# Designing a minibinder for an Acidaminobacter thiamine-binding domain protein

How does a small protein grip a surface where nonpolar side chains lie among charged groups and exposed backbone? Covering the nonpolar parts releases water, but any polar group buried along the way needs a new partner. This site on a thiamine-binding protein domain-containing protein from Acidaminobacter poses that problem for an 86-residue minibinder.

Target sequence: MSSMGKAAGLVGAQVIFTPVQTSDVEAAVESALKVIHEFPLSIETNAMATLIRGDLETILDMVSALYKAMDSQGVFTLDIRLSNTCGI

Starting binder: SRFVIRMLENILRRLDRGEISPAEAYNQVLKIAVENGLFDFIADLLALTREAGESSGRLKDWSPEAIEKFKKIVEKQIEKLKKAAQ

Co-folded model of the target and the binder:
């Protein structure tokens, strides 16, 4: 099951964007999500994380763009966990 | 299943009418593909993103040709699912 997703080239990522020392956390998270949604990826957001599946290079391009966009707005931490098992 | 067929057809219809963006359509289609374990379809969708996204990786930068290729990939999957349901 996970091997078929790997064979298709499916990569998973767990993305956690945490604004630091900001008065409007919700606005910062909304801005981050807007950037993520511009990329050709499967995107599921819950209370703890954004779960992403798609092509490896597309995910890496998204992470680069996300970091740059949010860097211009404030201070944050960004946690990325990549997996070749998340196809299933 | 006929449910997956109808969801994919609806996404294409809304895209053609301009009711959703190509970004919204692709994100929804790939989510459906993953949720239903449609691995050949997933592979086709991922191959397209590598080809179409060379300049920035963003869906908003896709050419009309890339969008048309996306629609054809989805249409091919719909026909495959319809044949399997016969």
């Amino acid at each position: 099951m996970s091997s078929m997703g790997k064979a298709a080239g499916l990569v998973g990522a767990q993305v956690i964007f945490t604004p630091v020392q900001t008065s409007d956390v919700e606005a910062a998270v909304e801005s981050a999500l807007k950037v993520i949604h511009e990329f050709p990826l499967s995107i599921e957001t819950n209370a703890m994380a954004t779960l992403i599946r798609g092509d490896l290079e597309t995910i890496l391009d998204m992470v680069s763009a996300l970091y740059k966009a949010m860097d211009s707005q404030g201070v944050f931490t960004l946690d990325i966990r990549l997996s070749n098992t998340c196809g299933i | 299943s006929r449910f997956v067929i109808r969801m994919l057809e609806n996404i294409l219809r809304r895209l053609d009418r301009g009711e959703i963006s190509p970004a919204e359509a692709y994100n929804q289609v790939l989510k459906i593909a993953v949720e239903n374990g449609l691995f050949d379809f997933i592979a086709d969708l991922l191959a397209l993103t590598r080809e179409a996204g060379e300049s920035s990786g963003r869906l908003k930068d896709w050419s009309p040709e890339a969008i048309e290729k996306f629609k054809k990939i989805v249409e091919k999957q719909i026909e495959k699912l319809k044949k399997a349901a016969q």

All structures and binding effects here are computed; none is measured. Each candidate alters the working design, meaning the best binder so far, and substitutions always belong to the binder.

## Asn27 to Ser and Arg50 to Lys

Changing Asn27 to Ser and Arg50 to Lys is disfavored by the calculation. Asn27, in helix 2, hydrogen-bonds to the backbone of target Phe39 and Leu41; the shorter serine reaches only Leu41. In helix 3, lysine still touches target Asp55 but lacks arginine's salt bridge. Either loss could be responsible.

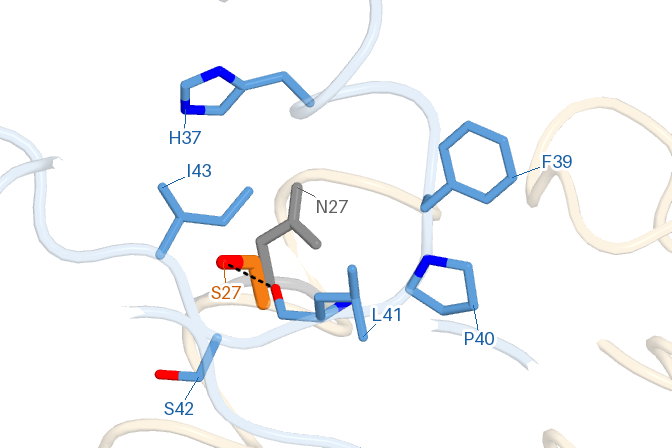
Asn27 (gray) to Ser (orange), with target residues including Phe39 and Leu41 in blue. In every panel, a dashed line is a polar contact in that particular model; the text follows the consensus of the predictions, so the two can differ.

## Leu38 to Asp

Leu38 to Asp scores below the working design. Neither side chain at this loop position keeps steady contact with the target. Elsewhere, binder Ile42 leaves target Ala8 and binder Asn27 gains a hydrogen bond to the backbone of target His37, shifts that do not clearly explain the result.

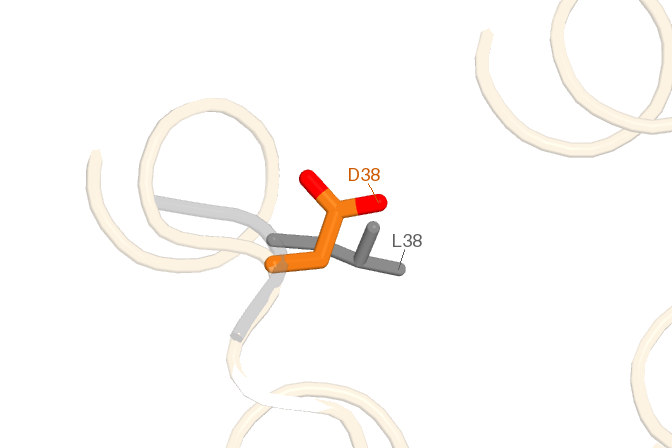
Leu38 to Asp, with no target residue near enough to show.

## Phe39 to Glu

Phe39 to Glu is computed to be unfavorable. The binder's ring, in helix 3, covers target Met4 and Gly5, whereas glutamate meets only Met4. A flat nonpolar face probably suits this patch better than a carboxylate.

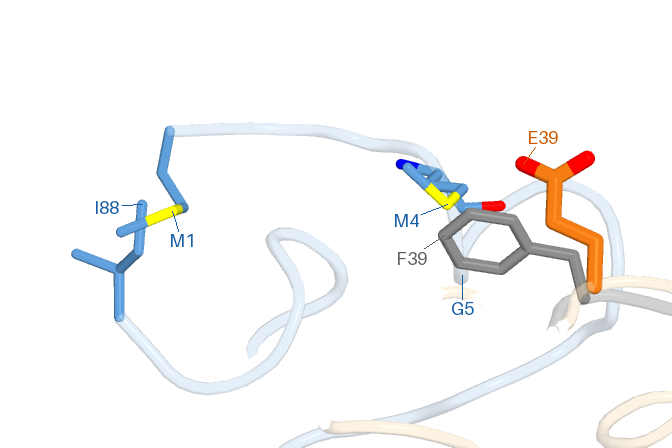
Binder Phe39 to Glu beside target Met1, Met4 and Gly5.

## Leu46 to Ser

Leu46 to Ser greatly underperforms in silico. From helix 3, leucine rests against target Gly9, Leu10, Gly54 and Asp55; with serine, the binder cannot be placed reliably. Glycines leave room for a partner's side chain, and serine is probably too small and polar to fill it.

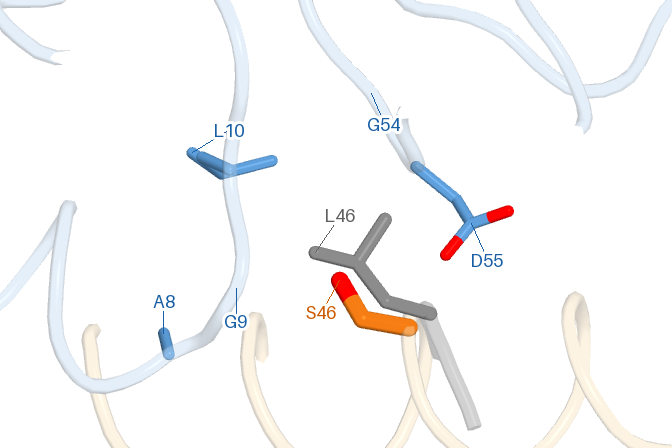
Leu46 to Ser among target Gly9, Leu10, Gly54 and Asp55.

## Thr49 to Ile and Gly57 to Glu

Together, Thr49 to Ile and Gly57 to Glu score far below the working design. Thr49 in helix 3 contacts target Pro40, and loop residue Gly57 grazes a patch including target Asp61. The new complex is uncertain, so crowding by isoleucine and repulsion of glutamate remain only possibilities.

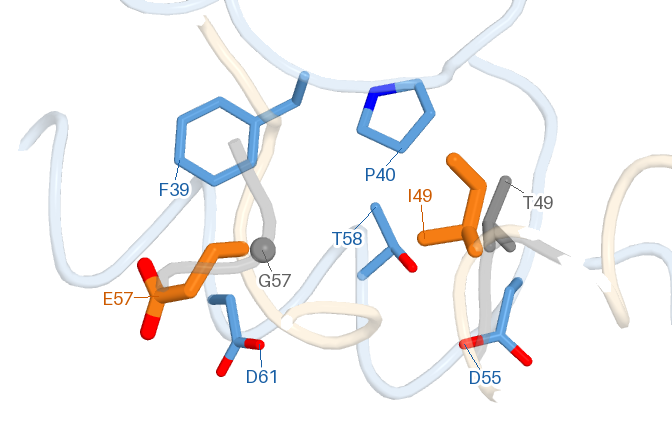
Thr49 to Ile and Gly57 to Glu, overlaid on the earlier pose near target Pro40 and Asp61.

## Ala43 to Tyr and Arg50 to His

The calculation strongly disfavors Ala43 to Tyr with Arg50 to His. No dependable arrangement emerges. Tyrosine may be too bulky where Ala43, in helix 3, meets target Ala8, and the short, mostly neutral histidine is unlikely to preserve the salt bridge to target Asp55.

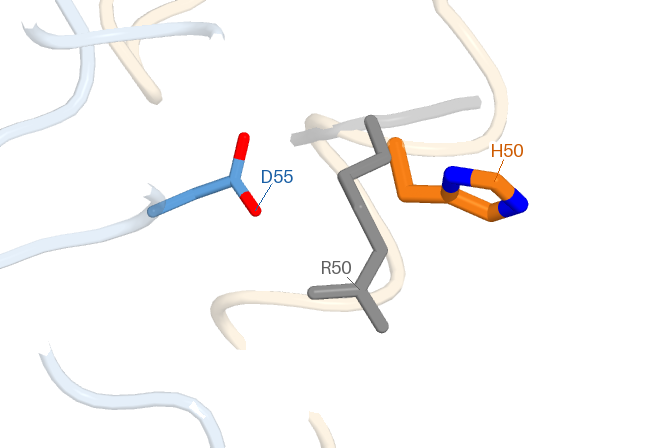
Arg50 to His, superimposed on the earlier pose beside target Asp55.

## Thr49 to Ala and Leu59 to Lys

Thr49 to Ala with Leu59 to Lys is computed to be highly unfavorable. Loop residue Leu59 originally lies against target Glu38, Phe39 and Pro40, with a backbone hydrogen bond to Glu38. The binder now sits differently: lysine has no steady partner, and alanine merely brushes target Glu26. Lost nonpolar cover around target Pro40 is a plausible cause.

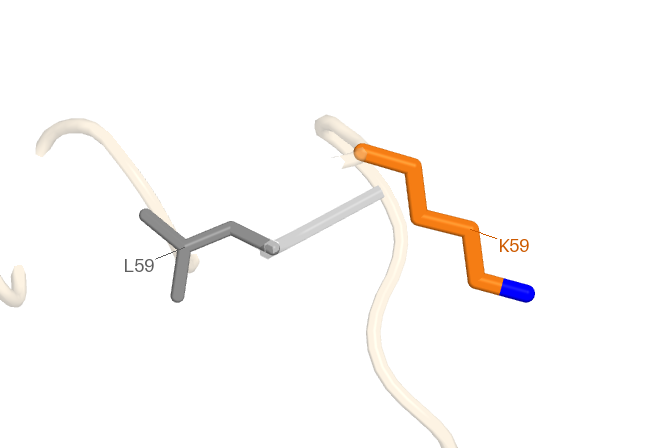
Leu59 to Lys, with the old binder overlaid on the new pose and no target residue close enough to show.

## Tyr26 to Phe and Gly57 to Pro

The calculation favors Tyr26 to Phe with Gly57 to Pro. Position 26, in helix 2, keeps a ring against target Pro40. Proline settles against target Phe39 and Asp61, which glycine only skims, and may also stiffen the loop. The separate contributions are unknown, and both substitutions enter the working design.

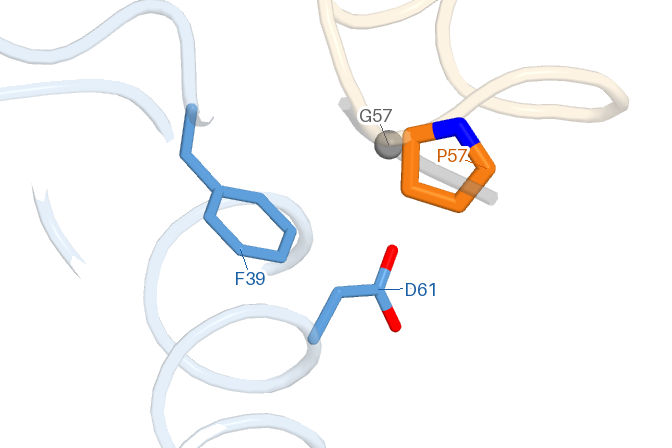
Gly57 to Pro beside target Phe39 and Asp61.

## Ala43 to Tyr and Arg50 to Leu

Ala43 to Tyr with Arg50 to Leu scores far below the new working design. Its placement is unreliable. Leucine cannot form a salt bridge with target Asp55, and tyrosine may again crowd target Ala8, but the pairing prevents assigning blame.

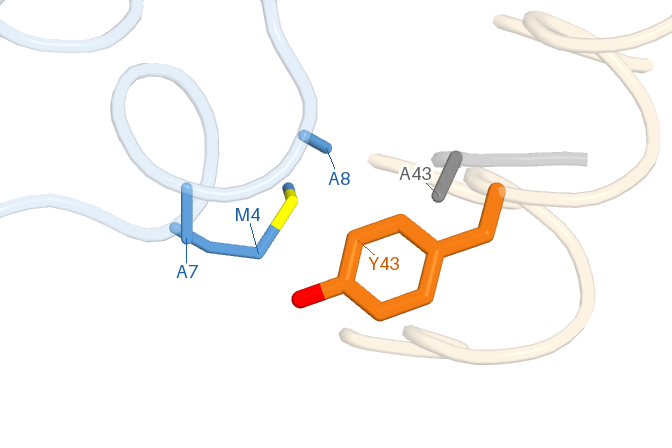
Ala43 to Tyr near target Met4, Ala7 and Ala8.

## Leu46 to Ser and Leu59 to Ile

The candidate combining Leu46 to Ser and Leu59 to Ile underperforms in silico. Isoleucine keeps the backbone hydrogen bond to target Glu38 and touches target Phe39 and Pro40. Serine gives up the contacts of Leu46 and only grazes target Ala8. Given its earlier result alone, serine is the likelier liability.

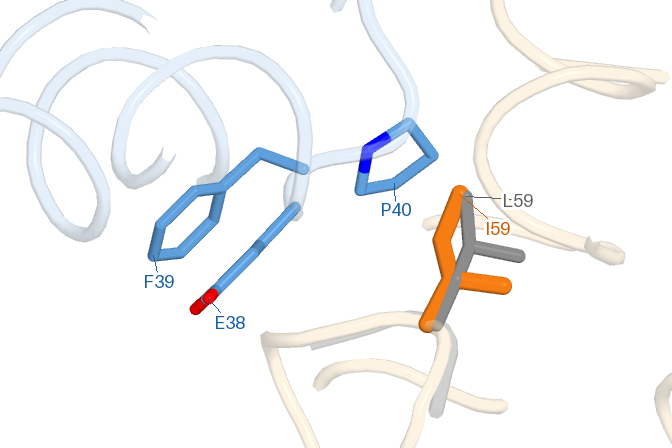
Leu59 to Ile alongside target Glu38, Phe39 and Pro40.

## Arg50 to Phe

Arg50 to Phe is strongly disfavored by the calculation. No trustworthy complex results. This candidate isolates position 50, suggesting that target Asp55 needs its positive partner, although the ring's shape could also interfere.

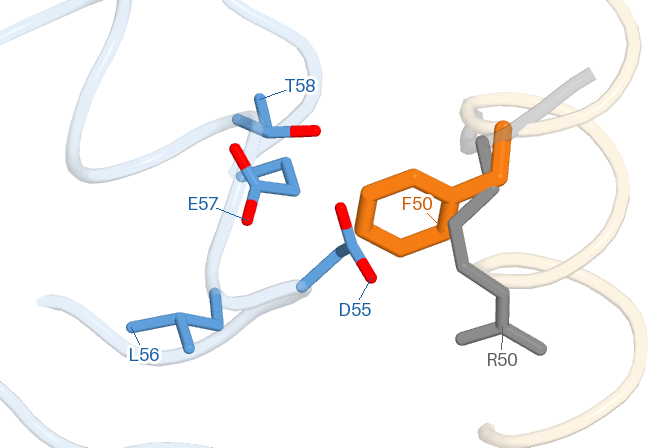
Arg50 to Phe, placed on the earlier pose near target Asp55, Glu57 and Thr58.

## Leu30 to Phe

Leu30 to Phe is predicted to be harmless, scoring about level with the working design. This helix 2 position keeps target Leu41 and Ser42 and adds Leu10, Pro40 and Gly54. However, binder Val34 loses target Leu10, and binder Ile42 and Ala43 lose target Ala8. Gains and losses may cancel; leucine stays.

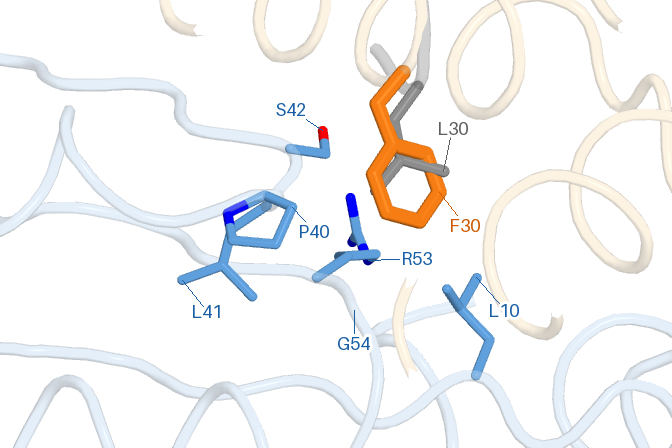
Leu30 to Phe among target Leu10, Pro40, Leu41 and Ser42.

## Phe26 to Asn

Phe26 to Asn underperforms in silico by a wide margin. Both residues touch target Pro40, so the contacts alone do not explain this. An aromatic face may cover the proline better than a small amide, or help support the binder's fold.

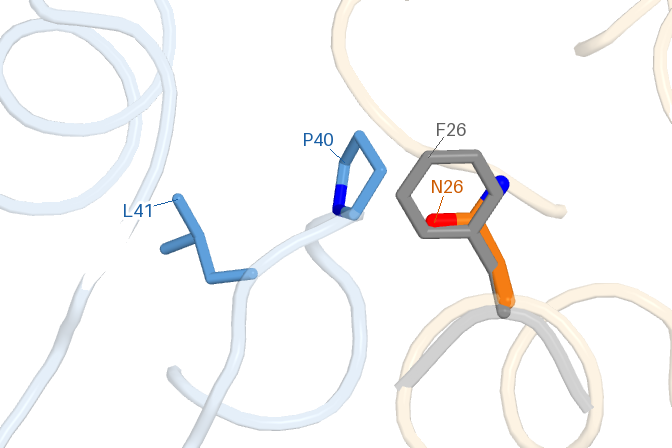
Phe26 to Asn next to target Pro40 and Leu41.

## Asn27 to Ile and Arg58 to Pro

Pairing Asn27 to Ile with Arg58 to Pro is computed to be very unfavorable. The binder's position becomes uncertain. Isoleucine's side chain cannot hydrogen-bond to the target backbone, and proline cannot replace the salt bridge from loop residue Arg58 to target Glu38. Either or both may matter.

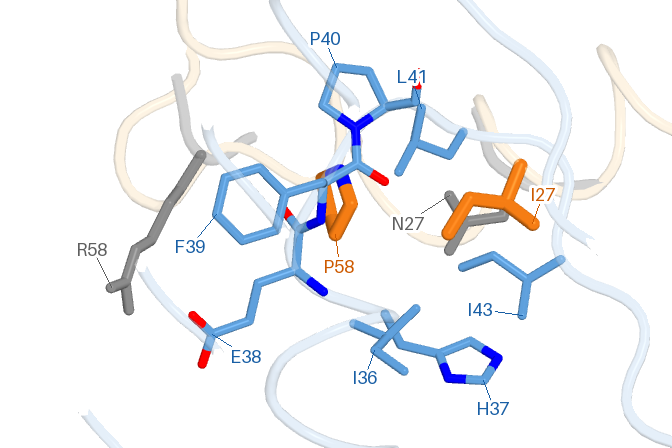
Asn27 to Ile and Arg58 to Pro, overlaid on the earlier pose near target Glu38, Phe39 and Leu41.

## Phe39 to Tyr

Phe39 to Tyr is essentially neutral in the calculation. Both rings cover target Met1, Met4 and Gly5, suggesting that the patch tolerates a hydroxyl if the aromatic face remains. The working design keeps phenylalanine.

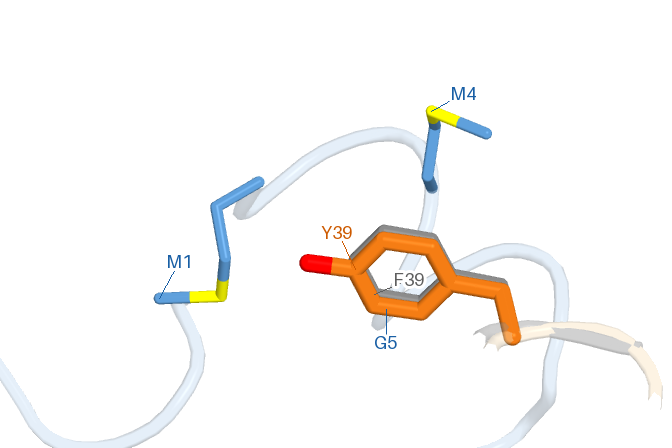
Binder Phe39 to Tyr beside target Met1, Met4 and Gly5.

## Leu59 to Pro

Leu59 to Pro outperforms the working design in silico. Lacking a backbone NH, proline forfeits the hydrogen bond to target Glu38. Yet it touches target Phe39 and Pro40, where leucine in the working design covers only Pro40, and binder Ala23 gains contact with target Glu38. Closer packing and a stiffer loop may outweigh the lost bond. Pro59 is carried forward.

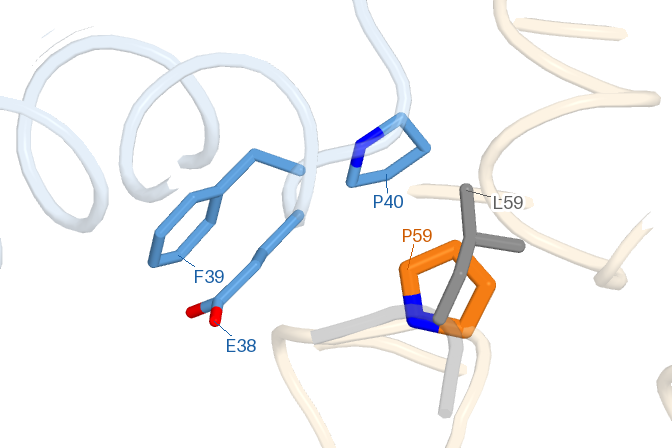
Leu59 to Pro alongside target Glu38, Phe39 and Pro40.

## Leu46 to Lys

Leu46 to Lys scores far below the working design. Lysine hydrogen-bonds to the backbone of target Gly9 but loses target Gly54, while binder Val34, Phe39 and Ala43 also lose contacts. The new bond probably cannot repay burying a charge and disturbing nearby packing.

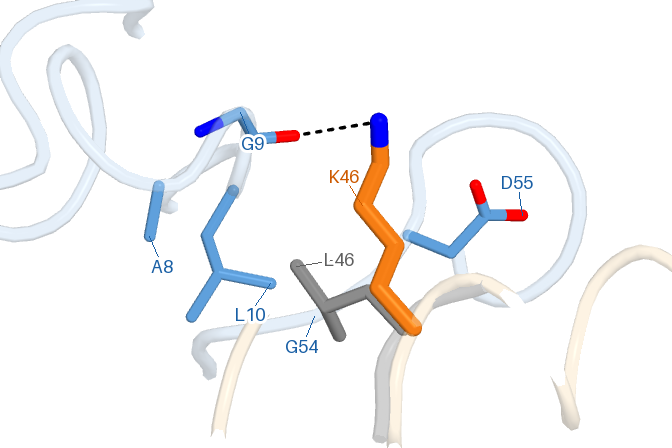
Leu46 to Lys among target Gly9, Leu10, Gly54 and Asp55.

## What this target wants from a binder

The best design overall carries Tyr26 to Phe, Gly57 to Pro and Leu59 to Pro. It scores far above the start, with a confidently predicted interface.

Final binder: SRFVIRMLENILRRLDRGEISPAEAFNQVLKIAVENGLFDFIADLLALTREAGESSPRPKDWSPEAIEKFKKIVEKQIEKLKKAAQ

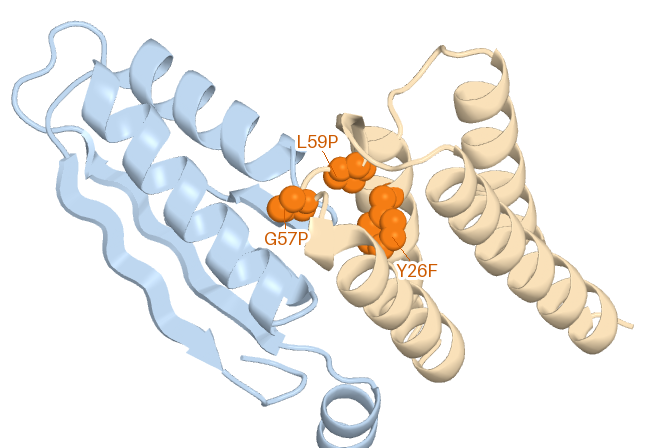
The final complex, with the target pale blue, the binder pale orange and side chains changed from the start as orange spheres.

The predictions favor nonpolar cover for two target regions. Around target Phe39 and Pro40, they prefer an aromatic ring at binder position 26 and prolines at 57 and 59, alongside Thr49 and Trp62. Around target Ala8, Gly9 and Leu10, they prefer binder Leu46, accompanied by Val34, Ile42 and the small Ala43. Binder position 39 accepts Phe or Tyr, and position 30 accepts Leu or Phe.

The favored designs also retain specific polar partners: binder Asn27 for the target backbone, Arg50 for target Asp55 and Arg58 for target Glu38. Of these, only Arg50 is tested alone.

The predictions argue against Ser or Lys at binder position 46, Asn at 26, acidic residues at 38 or 39, and replacing Arg50. Extra contacts or hydrogen bonds do not guarantee better predicted binding, so weigh each against the packing it displaces.